The site on this bacterial DUF3024 domain-containing protein poses a mixed chemical problem. Its strands and loops set acidic and basic side chains among aromatic and aliphatic ones, so an antibody must cover greasy patches without leaving buried polar groups unpaired.

Target: MALTEVQRAQVDKLLTAYCAKRVPPAVQPKVRLGYRIEGNAVILFEERPAFQPPHDWQELVIAKFTYVGTKREWQLYCQHRDLRWHSYQALPAASSFAKLLDEVDADPTGIFWG

Starting antibody Fv: VH: QVQLQETGGGLVQPGGSMKISCVTSGFKLKYKSMSWVRQSPGKGLEWVAEIEPEMFDYTTYYAPSVKGRFTVSRDDSQNMVYLQMNNLRAEDTGIYYCAQTWPKTRKFEYWGQGTTVTVSS VL: DIVLTQTPLTLPVSPGQRATISCRASQSLLKNNYLYLNWYQQKPGQPPKLLVHAASNLASGVPARFSGSGSGTDFTLTIHPVEPEDFATYYCQQTLSSPLTFGGGTKLEIK

A model of the two together, with the target as the first chain:
């Protein structure tokens, strides 16, 4: 089930602010943050220029947030070195998207930004 | 301050067994992968084993040279990491370090001072 | 296993000069736009210390006179200018695949 318009608006507000805050102007020529909404999932990603010509911007996924309507909760996933999505067991779910975003920012395990 | 301290090294005969420990402080061990790396004058630095945090089901990895003989383990509540070494060989001689390991990139950011294991007849 | 070959084995330099240390991998360390190559410094009687990760990113507290570069199979650690505290052994490490492997080391010596 796709996100509601209200949920999309909340995600857009929080992630636009977060991406702008996390990537200060001095580093923006070398790295960008973005997100996309796919159905009930929100994927946060980083972009950097490829090391080889023509140096096109390449995407690296950071985190996935999935809203489960039957539970009325957001679930947080991380990508491990096997390139698969795993439940983020340190804080796997919360009723608030903002709470999970704060956990991703703090990154106590190092799995998101490390 | 992040601190890692290895203990338990010493002299052991070939074919013998030894368990070494790493005491950790200054970070939440439960969130980190931990590795054992050894160093000898003839072979330099050699990665030995890694154990992932509970989030990844405590998955373990071993260098081929030690697989089947060594077992890495952890006790997050006591801030301890262990390496059980069985059927020791002369080539296992070296200084054994524990290192805090980043789970995705596997870089070794903090290292202990090491404990010496000598396998000699 | 990925073999890392460091050159030179020993590098004599005078303080103030440039030191260039090479690490060559038996296969590319570039995957998913990430370079799985780190550099460590080790002084006698001490454990290794992380200097560089992802080929070019300085670890916290590492002076700007250190720099890492390279891609694919060929990587370089550069120290300019060399300071007296930089005389040590330097190791590269790959983390692309198990077993994790290190180069044989390059000893930076006073000329």
């Amino acid at each position: 089930m796709a996100l509601t318009e209200v949920q999309r608006a909340q995600v857009d507000k929080l992630l636009t602010a977060y991406c702008a805050k996390r990537v200060p102007p001095a580093v923006q020529p070398k790295v960008r943050l973005g997100y996309r909404i796919e159905g009930n999932a929100v994927i946060l990603f980083e972009e950097r220029p490829a090391f080889q010509p023509p140096h096109d911007w390449q995407e690296l996924v950071i985190a996935k947030f999935t809203y489960v309507g039957t539970k009325r909760e957001w679930q947080l996933y991380c990508q491990h070195r096997d390139l698969r999505w795993h439940s983020y067991q340190a804080l796997p779910a919360a009723s608030s998207f903002a709470k999970l975003l704060d956990e991703v920012d703090a990154d106590p395990t190092g799995i998101f930004w490390g | 301050q992040v601190q890692l301290q290895e203990t338990g090294g010493g002299l052991v005969q070939p074919g013998g067994s030894m368990k070494i420990s790493c005491v950790t402080s200054g970070f939440k061990l439960k969130y980190k992968s931990m590795s054992w790396v050894r160093q000898s004058p003839g072979k330099g630095l050699e990665w030995v084993a890694e154990i992932e945090p509970e989030m990844f089901d405590y998955t373990t990895y071993y260098a081929p040279s030690v697989k089947g003989r060594f077992t890495v383990s952890r006790d997050d509540s006591q801030n301890m990491v262990y390496l059980q070494m069985n059927n020791l060989r002369a080539e296992d001689t070296g200084i054994y370090y524990c290192a805090q390991t980043w789970p995705k990139t596997r870089k070794f950011e903090y290292w202990g001072q090491g404990t010496t294991v000598t396998v000699s007849s | 296993d990925i073999v890392l070959t460091q050159t030179p084995l020993t590098l004599p330099v005078s303080p103030g000069q440039r030191a260039t240390i090479s690490c060559r991998a038996s296969q590319s360390l570039l995957k998913n736009n990430y370079l799985y190559l780190n550099w460590y410094q080790q002084k006698p009687g001490q454990p290794p210390k992380l200097l560089v990760h992802a080929a070019s990113n300085l670890a916290s507290g590492v002076p700007a006179r250190f720099s890492g570069s390279g891609s694919g199979t060929d990587f370089t650690l550069t120290i300019h200018p060399v300071e007296p505290e930089d005389f040590a052994t330097y190791y590269c490490q790959q983390t692309l695949s198990s077993p994790l492997t290190f180069g044989g080391g390059t000893k930076l010596e006073i000329k």

All structures and effects on binding here are computational predictions, presumably reasonable but not measured. Residues are numbered sequentially along each chain.

## Trial 1: heavy-chain F56L

F56, in CDR-H2, lies against target H80, H86 and I111. With leucine, the modelled interface deteriorates. No reliable binding arrangement emerges, perhaps because leucine cannot reproduce the ring's broad, flat contact.

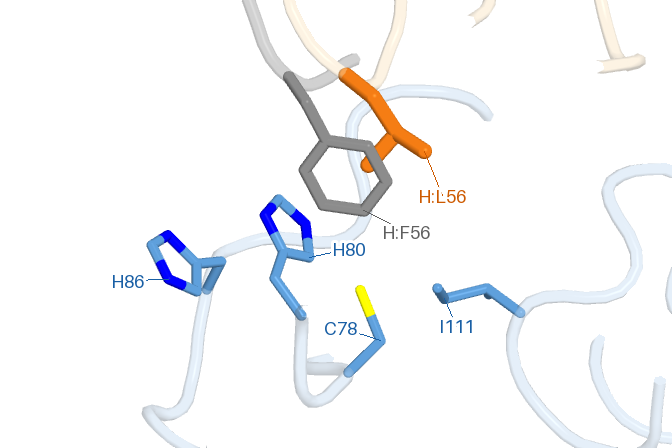
Heavy-chain F56L near target H80, H86 and I111, with the old side chain gray, the new one orange and target residues blue. Throughout, dashed lines are the polar contacts of just the one model drawn; only those that persist from model to model count as bonds in the text.

## Trial 2: light-chain L35V

L35, in CDR-L1, rests on target F51. Valine improves the modelled interface greatly and enters the working design. It still meets F51, now joined by light-chain A55. Light-chain N32 reaches target L83, while light-chain N33 trades backbone hydrogen bonds at target R48 and F51 for one at E59. The shorter side chain probably lets the loop settle differently.

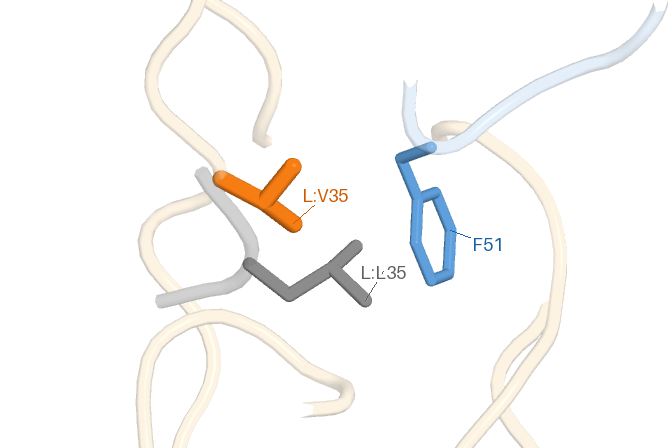
Light-chain L35V beside target F51.

## Trial 3: heavy-chain E52T + light-chain N32L

E52, in CDR-H2, hydrogen-bonds to target H80 and forms a salt bridge with R81; N32, in CDR-L1, touches target L83. The modelled interface deteriorates. Leucine keeps the L83 contact, but threonine only grazes R81. Losing the carboxylate is the likelier cause, though neither substitution is tested alone.

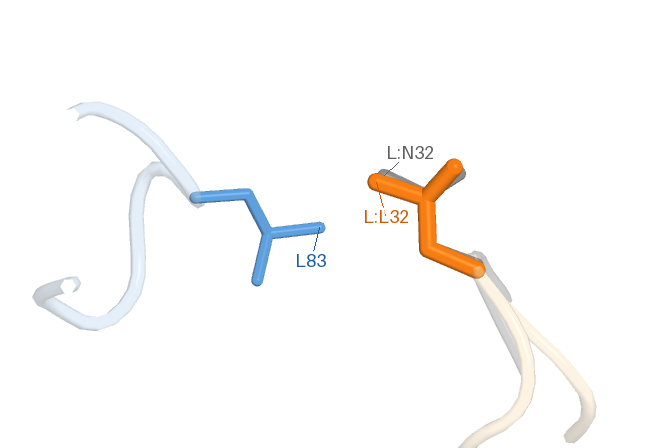
Light-chain N32L beside target L83.

## Trial 4: heavy-chain F56I

In the working design, F56 contacts target H80 and I111. The modelled interface deteriorates sharply. Isoleucine keeps only H80, and heavy-chain E52 loses its hydrogen bond to that histidine, despite new CDR-H3 contacts elsewhere. As with leucine, hydrophobicity alone seems insufficient.

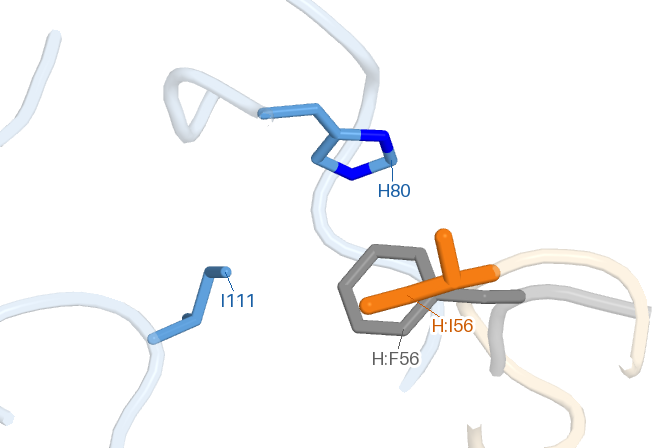
Heavy-chain F56I with target H80 and I111.

## Trial 5: heavy-chain M55S + F56Y

M55, in CDR-H2, lies along target Y88, Q89 and T109, while F56 covers H80 and I111. A large deterioration of the modelled interface follows, leaving the antibody's placement uncertain. Serine may be too short, or tyrosine's hydroxyl may fit poorly; the pair cannot separate these explanations.

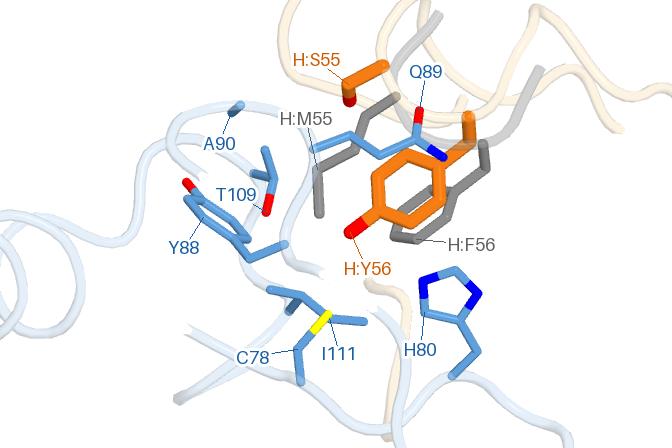
Heavy-chain M55S + F56Y near target H80, Y88, Q89, T109 and I111.

## Trial 6: heavy-chain E52R + light-chain A55P

E52 pairs with target H80 and R81, and A55, in CDR-L2, touches target F51. The modelled interface deteriorates severely, with no dependable docking. Arginine would put positive charge beside R81, although proline could also distort CDR-L2.

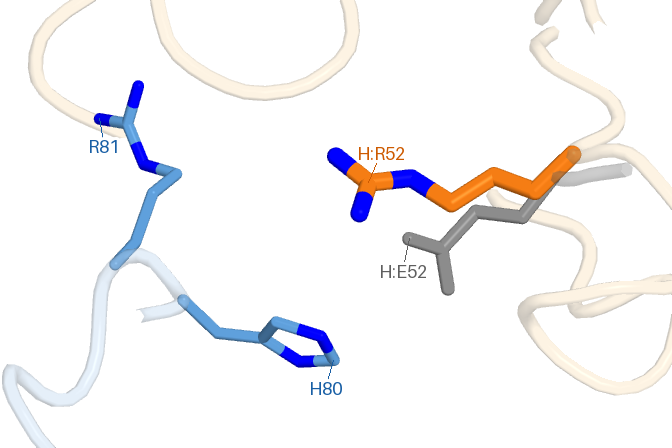
Heavy-chain E52R near target H80 and R81.

## Trial 7: heavy-chain K104D + light-chain Y34M

K104, in CDR-H3, hydrogen-bonds to target Q79, and Y34, in CDR-L1, leans on target L60. Together, the substitutions make the modelled interface deteriorate markedly. The complex cannot be placed with confidence; aspartate's shorter reach and reversed charge, or the missing aromatic ring, could be responsible.

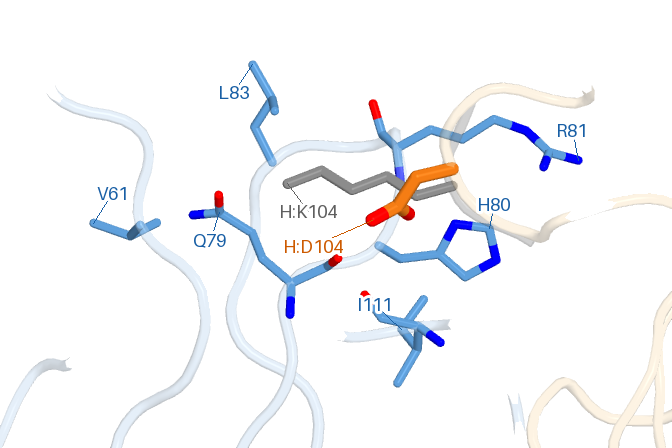
Heavy-chain K104D near target Q79, H80 and R81.

## Trial 8: heavy-chain P103L + light-chain N57R

P103, in CDR-H3, contacts target T109, G110 and I111 and makes a backbone hydrogen bond to R81. N57, in CDR-L2, skims target R48. The modelled interface improves, and both substitutions are carried forward.

Leucine keeps the hydrogen bond, T109 and I111, and exchanges G110 for H80. Arginine lies against R48 despite their like charges, and subsequent models of this design show it forming a salt bridge with target E46. Either substitution could supply the gain.

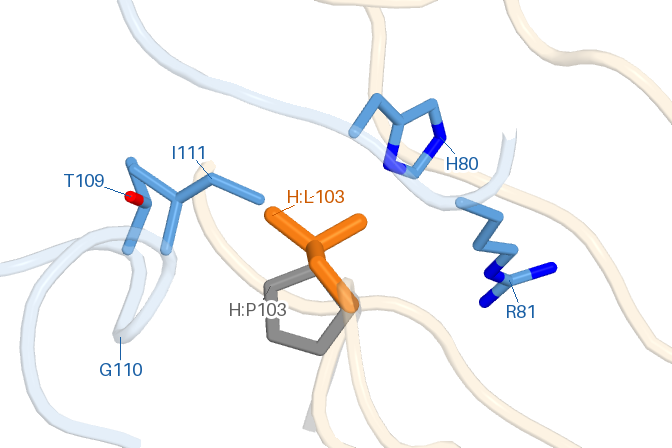
Heavy-chain P103L among target H80, R81, T109, G110 and I111.

## Trial 9: heavy-chain M55E + light-chain V35Y

M55 touches target Y88 and Q89, and V35 touches target F51. Here the modelled interface deteriorates strongly. Glutamate retains only Q89, and heavy-chain E52 and L103 lose their contacts with target H80. Tyrosine still meets F51, but light-chain F75 no longer does. Charge may suit the Y88 patch poorly, or tyrosine may crowd F51.

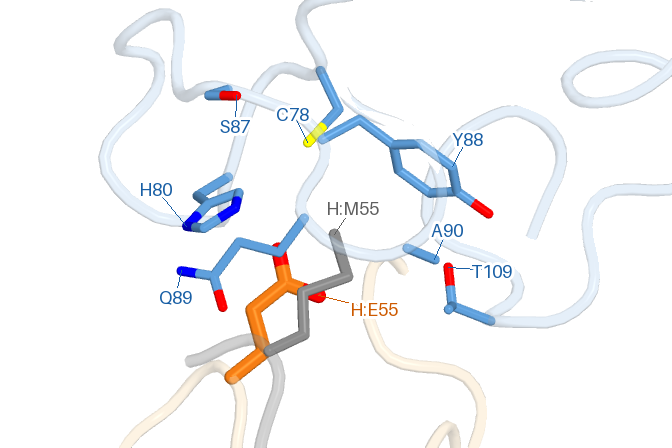
Heavy-chain M55E near target Y88 and Q89.

## Trial 10: heavy-chain R106S + light-chain S56F

R106, in CDR-H3, lies against the like-charged target R81; S56, in CDR-L2, brushes target F51. The modelled interface deteriorates substantially. Phenylalanine gains contact with F51, but serine hardly reaches R81, and heavy-chain L103 loses its hydrogen bond there. Arginine's packing may outweigh its repulsion, or the added ring may displace the antibody.

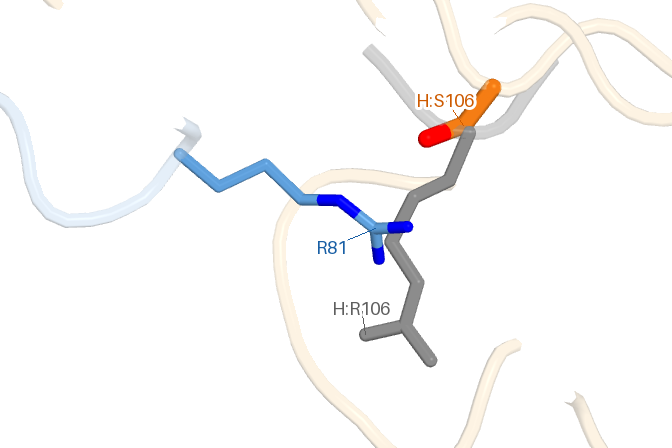
Heavy-chain R106S beside target R81.

## Trial 11: heavy-chain S33A + light-chain N32D

S33, in CDR-H1, sits at the edge of target R81, and N32 touches target L83. The pair causes the modelled interface to deteriorate. Alanine makes no lasting contact, aspartate stays on L83, and heavy-chain L103 leaves target H80. Charge beside a leucine may be costly, but these contacts do not settle the cause.

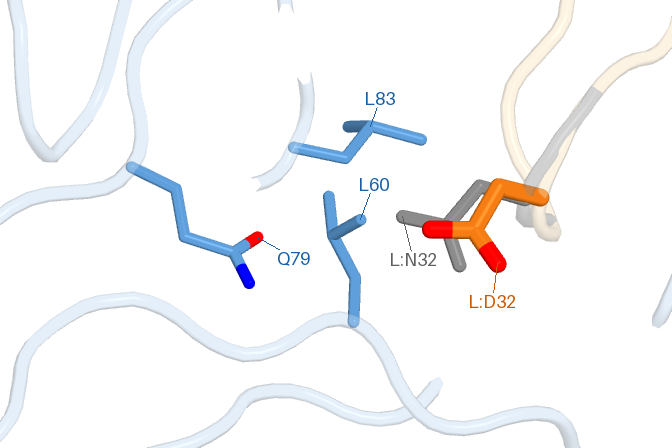
Light-chain N32D near target L60, Q79 and L83.

## Trial 12: heavy-chain W102G + light-chain N32Q

W102, in CDR-H3, covers target G110 and G114, while N32 meets target L83. The modelled interface improves, and the working design takes both substitutions.

Glycine makes a backbone hydrogen bond to target R81, and glutamine keeps L83. Heavy-chain K104 regains target Q79 and light-chain N33 reaches target L60, though heavy-chain L103 loses target H80. Removing the bulky ring may let CDR-H3 reseat, but glutamine could share the credit.

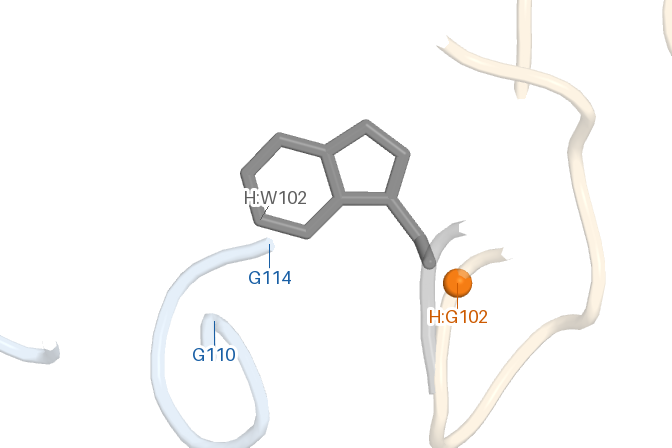
Heavy-chain W102G near target G110 and G114.

## Trial 13: heavy-chain F56S + light-chain R57G

F56 spans target H80, H86 and I111; R57 pairs with target E46 and lies against R48. The modelled interface deteriorates steeply. Serine scarcely touches H80, glycine makes no persistent contact, and heavy-chain E52 loses its hydrogen bond to H80. Both truncations remove interactions, so both may contribute.

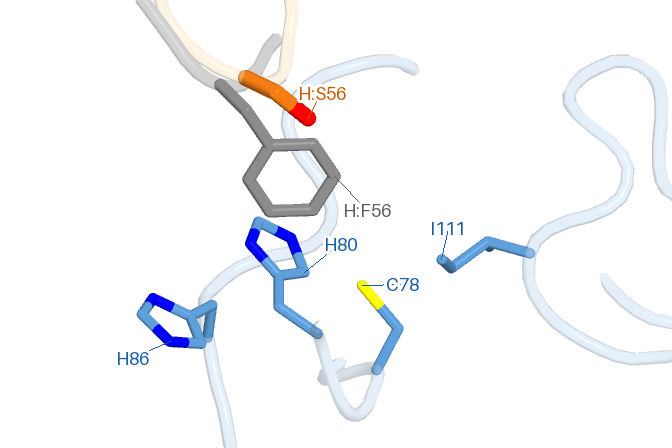
Heavy-chain F56S near target H80, H86 and I111.

## Trial 14: light-chain N33T + A55W

N33, in CDR-L1, hydrogen-bonds to target Q58 and the E59 backbone and touches L60. A55 contacts target F51. The modelled interface is essentially unchanged, and neither substitution is kept. Threonine retains only packing against Q58, while tryptophan stays on F51. Both positions may be tolerant, or a gain may cancel a loss.

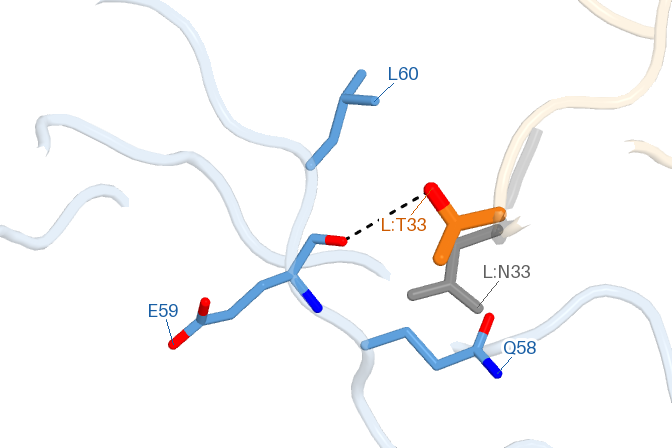
Light-chain N33T beside target Q58, E59 and L60.

## Trial 15: light-chain Y36P

Y36, in CDR-L1, only brushes target L83. With proline, the modelled interface deteriorates greatly. The new residue has no stable target contact, heavy-chain K104 loses target Q79, and light-chain K31 loses L83. Tyrosine may support the surrounding loops, or proline may distort the backbone.

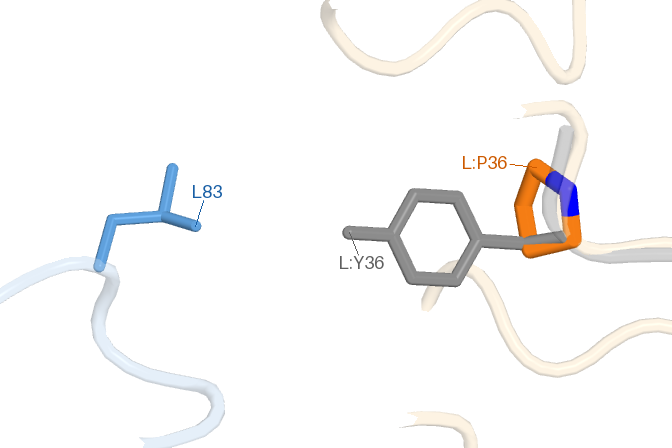
Light-chain Y36P near target L83.

## What the target wants

The best design carries heavy-chain W102G + P103L and light-chain N32Q + L35V + N57R. Its modelled interface is confidently predicted and greatly improved over the start.

Final sequence: VH: QVQLQETGGGLVQPGGSMKISCVTSGFKLKYKSMSWVRQSPGKGLEWVAEIEPEMFDYTTYYAPSVKGRFTVSRDDSQNMVYLQMNNLRAEDTGIYYCAQTGLKTRKFEYWGQGTTVTVSS VL: DIVLTQTPLTLPVSPGQRATISCRASQSLLKQNYVYLNWYQQKPGQPPKLLVHAASRLASGVPARFSGSGSGTDFTLTIHPVEPEDFATYYCQQTLSSPLTFGGGTKLEIK

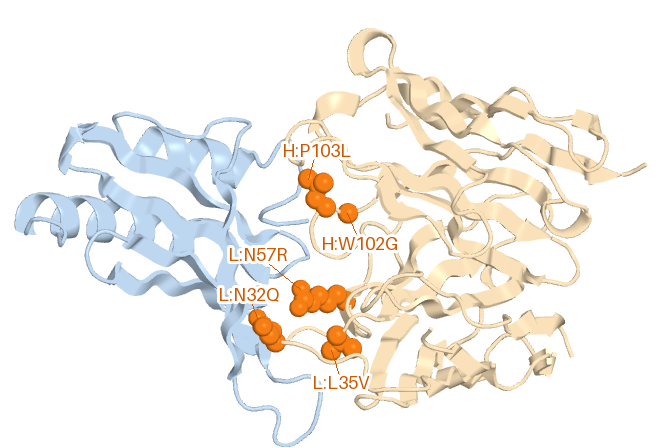
The final complex, with the target pale blue, the binder pale orange and side chains that differ from the start as orange spheres.

Around target H80 and R81, the predictions favor acidic heavy-chain E50 and E52, backbone hydrogen bonds from heavy-chain G102 and L103, and heavy-chain F56 spanning H80, H86 and I111. Long heavy-chain side chains line this region: M55 on target Y88, K104 on Q79 and R106 on R81.

On the light-chain side, they favor compact, hydrophobic V35 against target F51, neutral Q32 on L83, aromatic Y34 on L60 and basic R57 near E46, with Y36 retained despite its minimal contact.

The evidence from single substitutions supports valine at light-chain 35 and argues against aliphatic replacements for heavy-chain F56 or proline at light-chain 36. The remaining preferences rest on contacts and paired substitutions, which more tentatively disfavor removing the charge at heavy-chain 52 or shortening heavy-chain 55, 104 and 106.